Exploring side-chain swaps in a minibinder

The target is a DUF3268 domain-containing protein from Pecentumvirus.

Target sequence: MKKEIPTKCPLCKGDVKYTSNANLYGKEYGNGMCYMCTSCRASSGVVSLSSREPSSTISDKSMKILKKACYGLLDQASRSCHTDQDDIMEQLAVLMKVSVDDLFNWLTKGELLKATAILSDSDNFRRATNSNKRKFYGY

Starting binder sequence: MTRSARMFLLFLEKLGEGLKKSEPEKLSIFNKVSEELLKEVLKEGEVPIAKLAARAISAFKKNGIDLSLEILEKAFDEAMDIVEAEQ

The predicted pose of the binder on its target:
């Protein structure tokens, strides 16, 4: 999926600029650049300096907290269902009616909250059978 | 009260405000579920707010309350803003 260069913040409608990530963090990290809203300071990283492709939707602090939680809950759901994280991600995408490629970097805040709720209840996902477990673990 | 429990209490209050406007007939069930959730959370140590929010959303859905994305977003933002302003 192609993600467009952000010019307007989806959270506050302020202007987004391509700028040094030192403006967010006080010093440069990674490849040194980000997309940052000049009004609310929500941001996205950059995949590469040559493409300037954004690595996520413009995100505030609460979205970043929720994304981190999604990865932890994904690991827990994978363990509880005895299947790999990619399988849980595919099932989650179906339940949410989103592309698996949008998880989790491209979700809205409401979608992130819904994702945390679905991931936290392993009954939402298919569990591996004994036969399926044997194939998965390479018996 | 832990910081995450304070934010969770505010989150539940803001969800109730949203539900009152959209589906006021469900407020009785909402308040009962919220009271039970809060009692459990107050007995716990520090738990990440994202996990507490997930438990609440799931509990409401199991009781027939399927909160819209807009209500969830607004409640989470408003609770976070209040907790940050209290520091």
């Amino acid at each position: 999926m192609k993600k467009e260069i952000p010019t307007k913040c989806p959270l506050c409608k302020g202007d987004v600029k391509y700028t040094s990530n030192a403006n967010l963090y006080g010093k440069e990290y990674g490849n040194g650049m980000c997309y940052m809203c000049t009004s609310c300071r929500a941001s996205s990283g950059v995949v590469s300096l040559s493409s300037r492709e954004p690595s996520s939707t413009i995100s505030d602090k609460s979205m970043k907290i929720l994304k981190k939680a999604c990865y932890g809950l994904l690991d827990q759901a994978s363990r509880s269902c005895h299947t790999d994280q990619d399988d849980i991600m595919e099932q989650l995408a179906v339940l949410m009616k989103v592309s698996v490629d949008d998880l989790f970097n491209w979700l809205t805040k409401g979608e992130l909250l819904k994702a945390t709720a679905i991931l936290s209840d392993s009954d939402n996902f298919r569990r591996a059978t004994n036969s399926n477990k044997r194939k998965f673990y390479g018996y | 009260m832990t910081r995450s429990a304070r934010m969770f209490l505010l989150f539940l209050e803001k969800l109730g405000e949203g539900l009152k406007k959209s589906e006021p007939e469900k407020l009785s069930i909402f308040n009962k579920v919220s009271e039970e959730l809060l009692k459990e959370v107050l007995k716990e140590g520090e738990v990440p707010i994202a996990k507490l929010a997930a438990r609440a959303i799931s509990a409401f859905k199991k009781n027939g309350i399927d909160l819209s994305l807009e209500i969830l977003e607004k409640a989470f933002d408003e609770a976070m803003d209040i907790v940050e302003a209290e520091q």

All structures and changes in binding described here are computed predictions, not laboratory observations.

With the starting binder as the baseline, what does the swap S58F do in helix 3?

Result: The design is predicted to bind much worse. Binder S58 hydrogen-bonds to the backbone of target A117, whereas the phenylalanine version cannot be placed reliably on the target. A large ring with no hydrogen-bonding group probably suits this spot poorly, and the baseline stays.

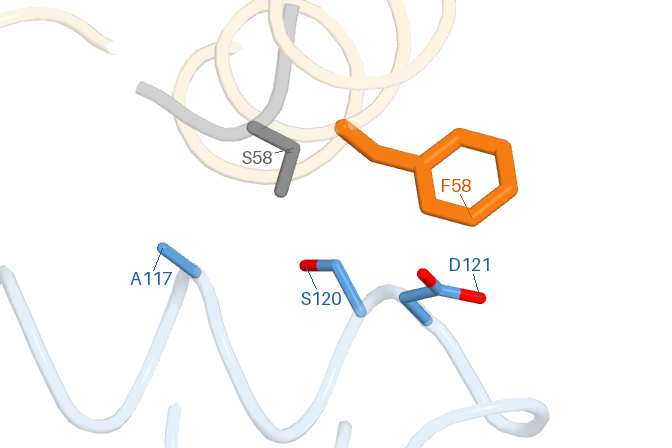
S58F beside target A117, S120 and D121, with the old side chain in gray, the new one in orange and target residues in blue. Dashes in these pictures mark polar contacts in a single prediction; the text follows the consensus of the predictions, so the two can differ.

What if a loop leucine of the binder becomes tyrosine, L67Y?

Result: This design is predicted to bind worse and is set aside. The leucine has no lasting contact with the target, and the tyrosine only grazes target K114, so the contacts do not explain the loss.

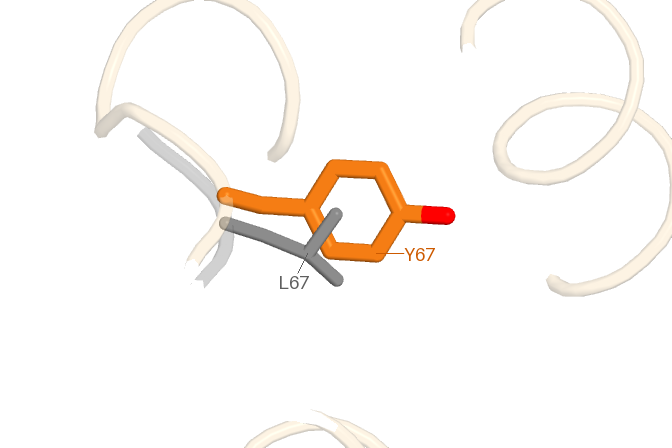
L67Y, with no target residue near enough to be drawn.

How does the binder fare with A54L in helix 3, plus I71K and A85K in helix 4?

Result: It is predicted to bind far worse, and all three swaps are dropped. In the baseline, binder A54 rests against target T116, while I71 and A85 make no consistent contact. No dependable complex emerges for the new design. Leucine may crowd the interface, or the lysines may disturb the binder's own fold.

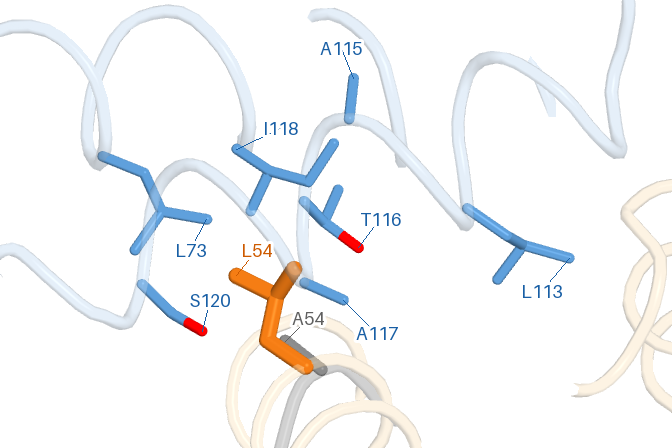
A54L overlaid on the baseline pose, among target L73, L113, T116, A117 and S120.

Suppose A54L comes with two other helix 3 swaps, I49Y and A50L?

Result: Predicted binding is again much worse, leaving the baseline unchanged. Binder I49 has no regular partner on the target, and A50 only brushes target L66, A69 and T116. With three larger side chains, the binding arrangement becomes uncertain. Added bulk may hold helix 3 off the target, though no one swap can be blamed.

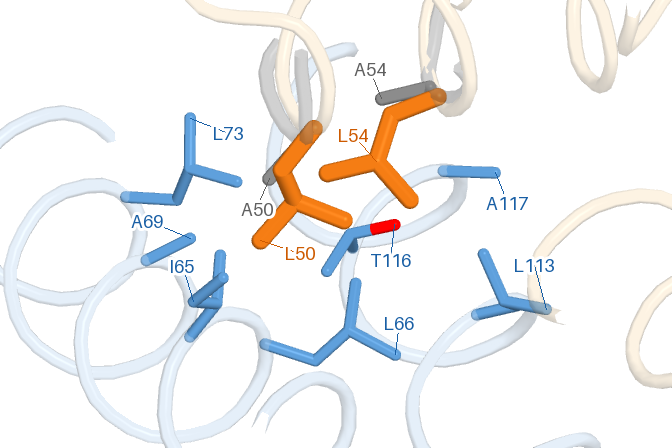
A54L and A50L overlaid on the baseline pose, near target L66, A69, T116 and A117.

What comes of K51N and A53E in helix 3, together with E73F in helix 4?

Result: The combination is predicted to bind far worse and is not kept. Binder K51 and A53 lightly touch target Q76 and L113, respectively. Binder E73 lies against target K109 and G110 and hydrogen-bonds to the G110 backbone. The new design has no reliable placement, perhaps because phenylalanine cannot make that bond, or because glutamate brings a charge near a hydrophobic leucine.

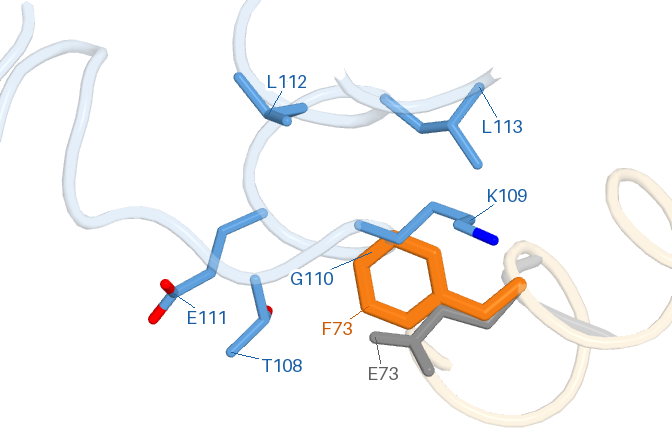
E73F overlaid on the baseline pose, beside target T108, K109, G110 and E111.

Does M7F, in the binder's helix 1, make a difference?

Result: The design is predicted to bind better and becomes the baseline. Neither methionine nor phenylalanine keeps in contact with the target. Elsewhere, however, binder A54 gains packing against target A117, and binder E73 gains a hydrogen bond to target T108. The ring may act indirectly, by adjusting how the binder's helices sit together.

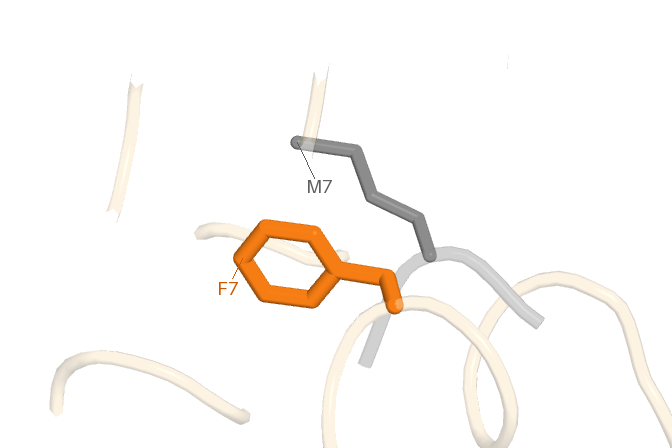
M7F, with no target residue within drawing range.

What happens when F76Q puts a polar amide in place of a ring in helix 4?

Result: The binder is predicted to bind much worse, so the phenylalanine stays. Binder F76 packs against target L66 and L113, and with glutamine no convincing complex is found. Those two leucines appear to need a hydrophobic partner.

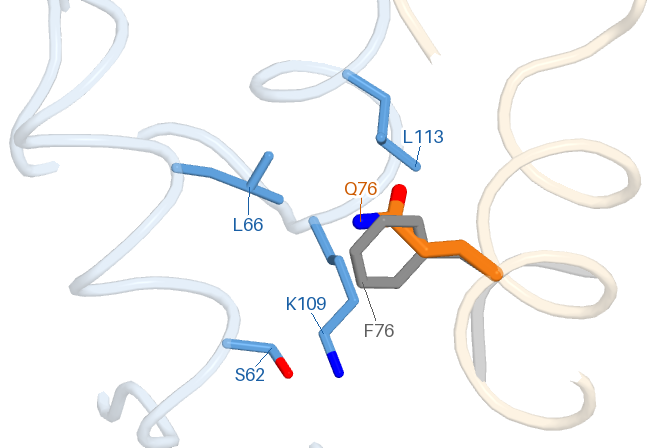
F76Q overlaid on the baseline pose, with target S62, L66, K109 and L113.

And what about a branched hydrophobic residue at that position, F76I?

Result: This design, too, is predicted to bind far worse and is discarded. The ring's contacts with target L66 and L113 give way to an uncertain arrangement. Hydrophobicity alone seems insufficient, and the reach and flat face of phenylalanine probably matter as well.

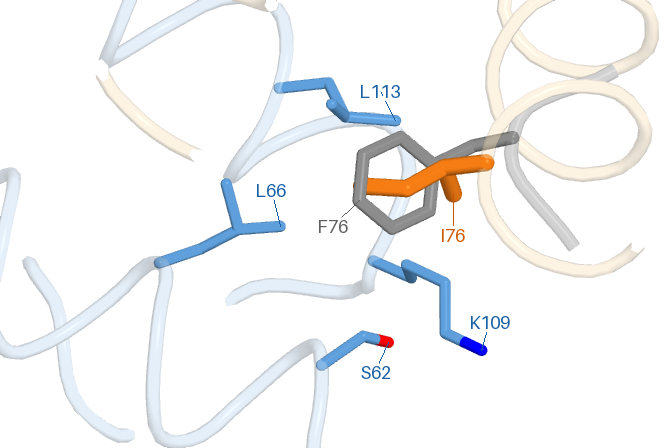
F76I near target S62, L66, K109 and L113.

How do the helix 3 swaps S58W and K62R work as a pair?

Result: Predicted binding is much worse, and neither is kept. Binder W58 still hydrogen-bonds to the target A117 backbone and packs against target A117 and N124, but binder R62 lacks the lysine's salt bridge to target D121. Binder L69 and E73 lose contacts with target E111 and T108, while binder I49 and E84 gain them with target I65 and K61. This pattern suggests that the whole binder shifts, possibly to accommodate the tryptophan.

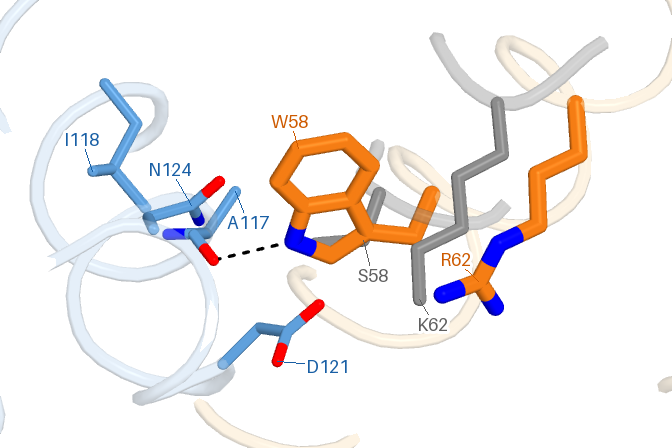
S58W and K62R with target A117, I118, D121 and N124.

What follows from I57M in helix 3 combined with L72S in helix 4?

Result: The design is predicted to bind far worse, so the baseline holds. Binder I57 sits against target L113 and A117, and binder L72 skims target G110 and L113. After the swaps, the binder's position is unclear. Methionine may fit less snugly than isoleucine, or serine may remove hydrophobic support beside the interface.

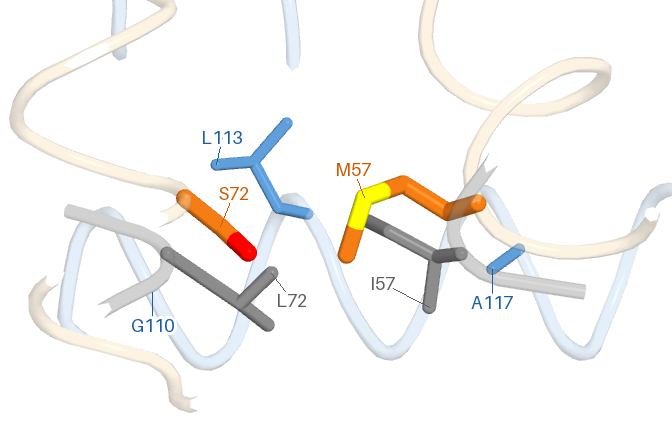
I57M and L72S near target G110, L113 and A117.

What if helix 4 takes two small polar residues, through L69N and E73T?

Result: With this pair the binder is predicted to bind better, giving a new baseline. Binder N69 keeps the leucine's packing against target G110 and K114, gives up target E111 and adds a hydrogen bond to K114. Binder T73 still touches target K109 and bonds to the G110 backbone, though the bond to target T108 and the packing on G110 go. Short polar groups may suit this lysine-flanked patch, but the two swaps cannot be judged separately.

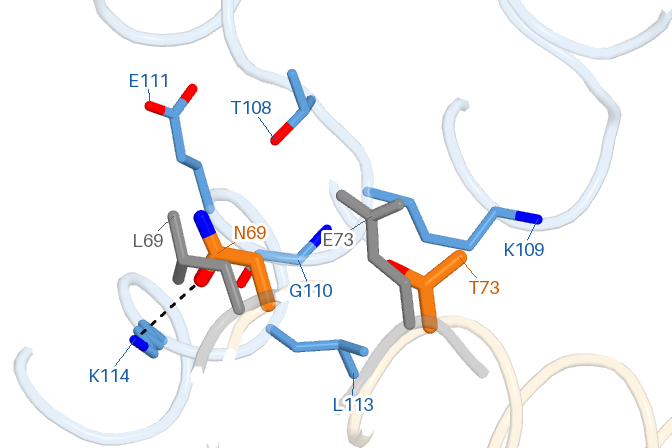
L69N and E73T among target T108, K109, G110, E111 and K114.

Where do A54M and I57E in helix 3, with N69F in helix 4, lead?

Result: They lead to far worse predicted binding and are dropped. In the baseline, binder A54 and I57 together cover target L113, T116 and A117, and binder N69 bonds to target K114. The new design yields no trustworthy complex. Crowding, a charge against hydrophobic surface and a lost hydrogen bond are all plausible causes.

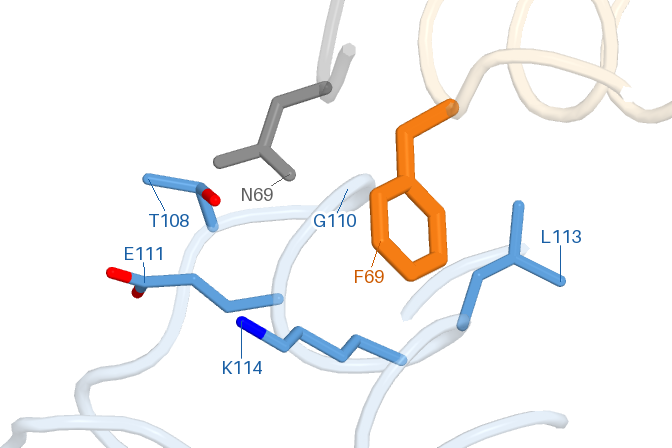
N69F beside target G110, E111, L113 and K114.

How does the binder respond to three neighbouring loop swaps, D66P, L67F and S68T?

Result: It is predicted to bind about as well as before, and the baseline is retained. Binder P66 loses the aspartate's faint contact with target K114, while T68 grazes that lysine as serine does. Binder residue 67 hydrogen-bonds to it through the backbone in both designs, which may explain why a different side chain is tolerated here.

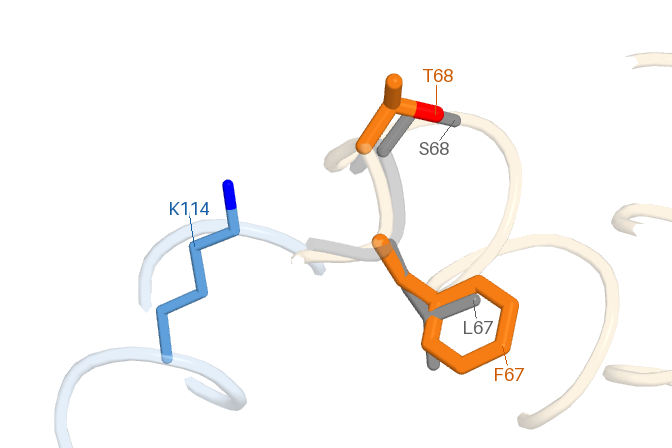
L67F and S68T with target K114.

What does A54F do on its own in helix 3?

Result: The design is predicted to bind much worse, and alanine remains. The methyl group of binder A54 fits against target T116 and A117, whereas the phenylalanine version finds no clear way to dock. There is probably too little room for a ring.

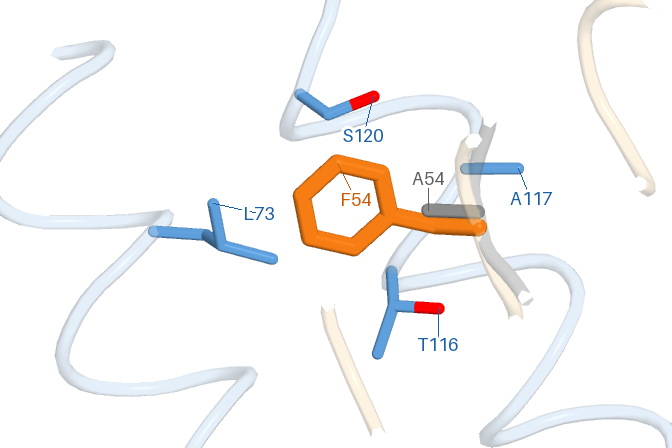
A54F near target L73, T116, A117 and S120.

How about a flexible, charged side chain there, A54K?

Result: Lysine is also predicted to make binding far worse and is not adopted. The close fit against target T116 and A117 is replaced by no dependable arrangement. Every larger residue tried at binder position 54, alone or in company, fares badly, which points to size as the constraint.

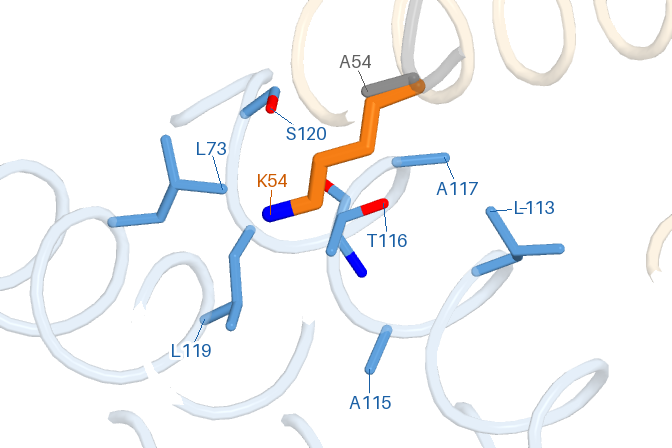
A54K overlaid on the baseline pose, among target L73, L113, T116, A117 and S120.

What is the effect of I57T, which trades one branched residue for another in helix 3?

Result: This design is predicted to bind much worse, so isoleucine stays. Threonine still meets target A117 but no longer reaches target L113, and binder A54 and S58 both lose their contacts with A117. New salt bridges from binder D66 and E84 to target K114 and K61 do not compensate. The larger hydrophobic side chain seems to seat this part of the helix.

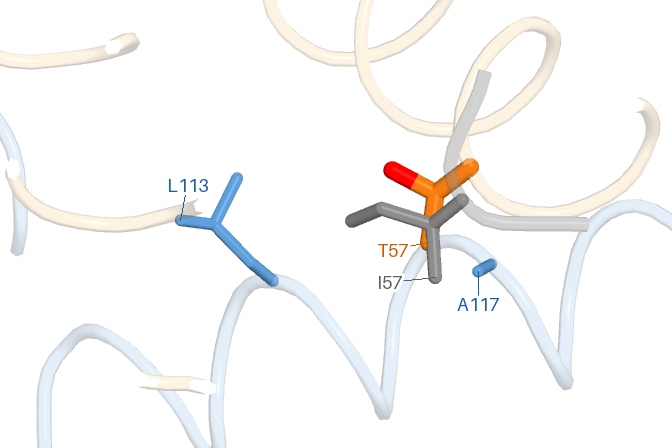
I57T beside target L113 and A117.

What happens with S58N in helix 3 alongside D77S and M80F in helix 4?

Result: The design is predicted to bind better and takes over as the baseline. Binder N58 keeps the hydrogen bond to the target A117 backbone and adds packing there. Binder S77 trades a salt bridge with target K109 for a hydrogen bond and removes a negative charge near target D60. Binder F80 lies against target K61, S62 and I65, where methionine has no stable contact. Binder E84 gains a salt bridge to target K61 as binder K62 loses its own to target D121. Added packing and reduced repulsion may both help, though no swap is isolated.

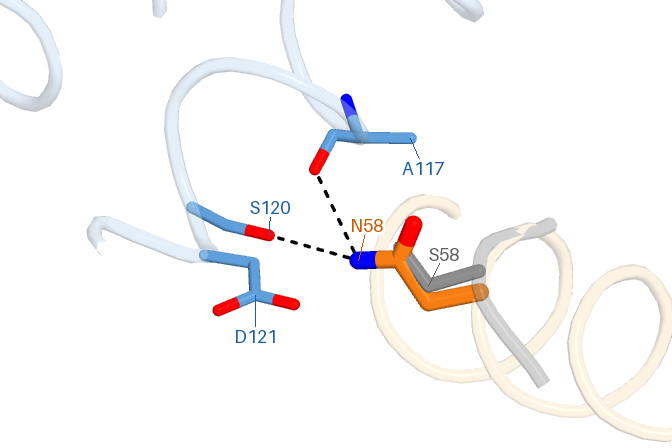
S58N with target A117, S120 and D121.

Does adding a hydroxyl to that helix 4 ring, F80Y, change anything?

Result: Predicted binding is about the same, and the baseline keeps phenylalanine. Tyrosine still packs against target S62 and I65, but its contact with target K61 goes, as does the salt bridge from binder E84. Either ring appears to cover the patch adequately.

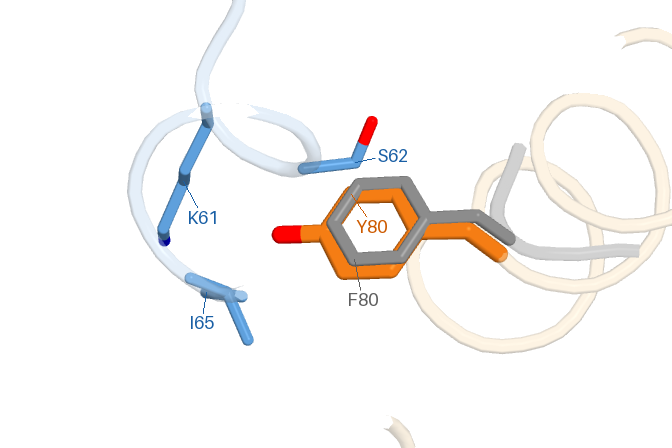
F80Y near target K61, S62 and I65.

What do A50Y and N58Y in helix 3 do when joined by F80S in helix 4?

Result: The binder is predicted to bind far worse, and the swaps are not carried forward. Binder Y50 packs against target L66 and A69, which alanine only brushes, and binder Y58 leaves target A117 to pack and hydrogen-bond with target D121. Binder S80 loses the ring's contacts, while binder N69 and F76 lose packing on target K114 and L66. The tyrosines may win their contacts at the expense of more useful ones, although the missing ring could also be responsible.

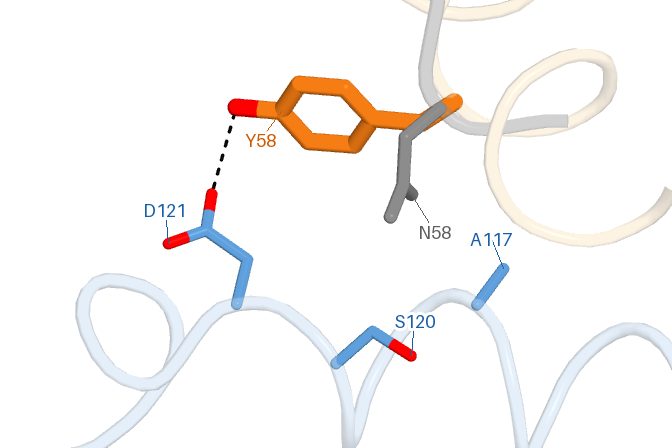
N58Y beside target A117, S120 and D121.

The best design overall carries M7F, S58N, L69N, E73T, D77S and M80F. It is predicted to bind far better than the starting binder, and its interface is modelled with confidence.

Final binder sequence: MTRSARFFLLFLEKLGEGLKKSEPEKLSIFNKVSEELLKEVLKEGEVPIAKLAARAINAFKKNGIDLSNEILTKAFSEAFDIVEAEQ

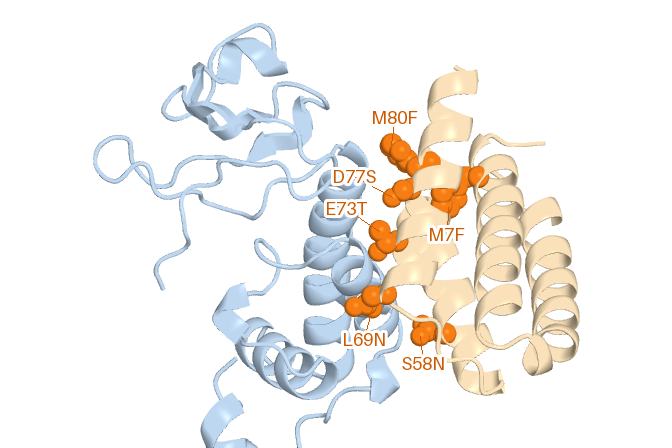
The whole final complex, with the target in pale blue, the binder in pale orange and side chains that differ from the start as orange spheres.

The predictions favor a binder whose helices 3 and 4 present a closely fitted hydrophobic centre. That means a tiny alanine at 54 against target T116 and A117, isoleucine at 57 reaching target L113, and phenylalanine at 76 spanning target S62, L66 and L113, with binder L72 packed alongside. An aromatic ring at 80, phenylalanine or tyrosine, extends this surface to target I65.

Around that centre, the favored design uses compact polar side chains. Binder N58 and T73 bond to the target backbone at A117 and G110, and binder N69 and S77 bond to target K114 and K109. Binder E84 pairs with target K61, and the loop backbone at 67 also holds target K114. Phenylalanine at binder position 7 appears to help indirectly.

The changes to avoid are larger residues at 54, aromatic rings at 58, and smaller or polar replacements at 57 and 76. In these predictions, extra contacts at the edge do not make up for disturbing the centre.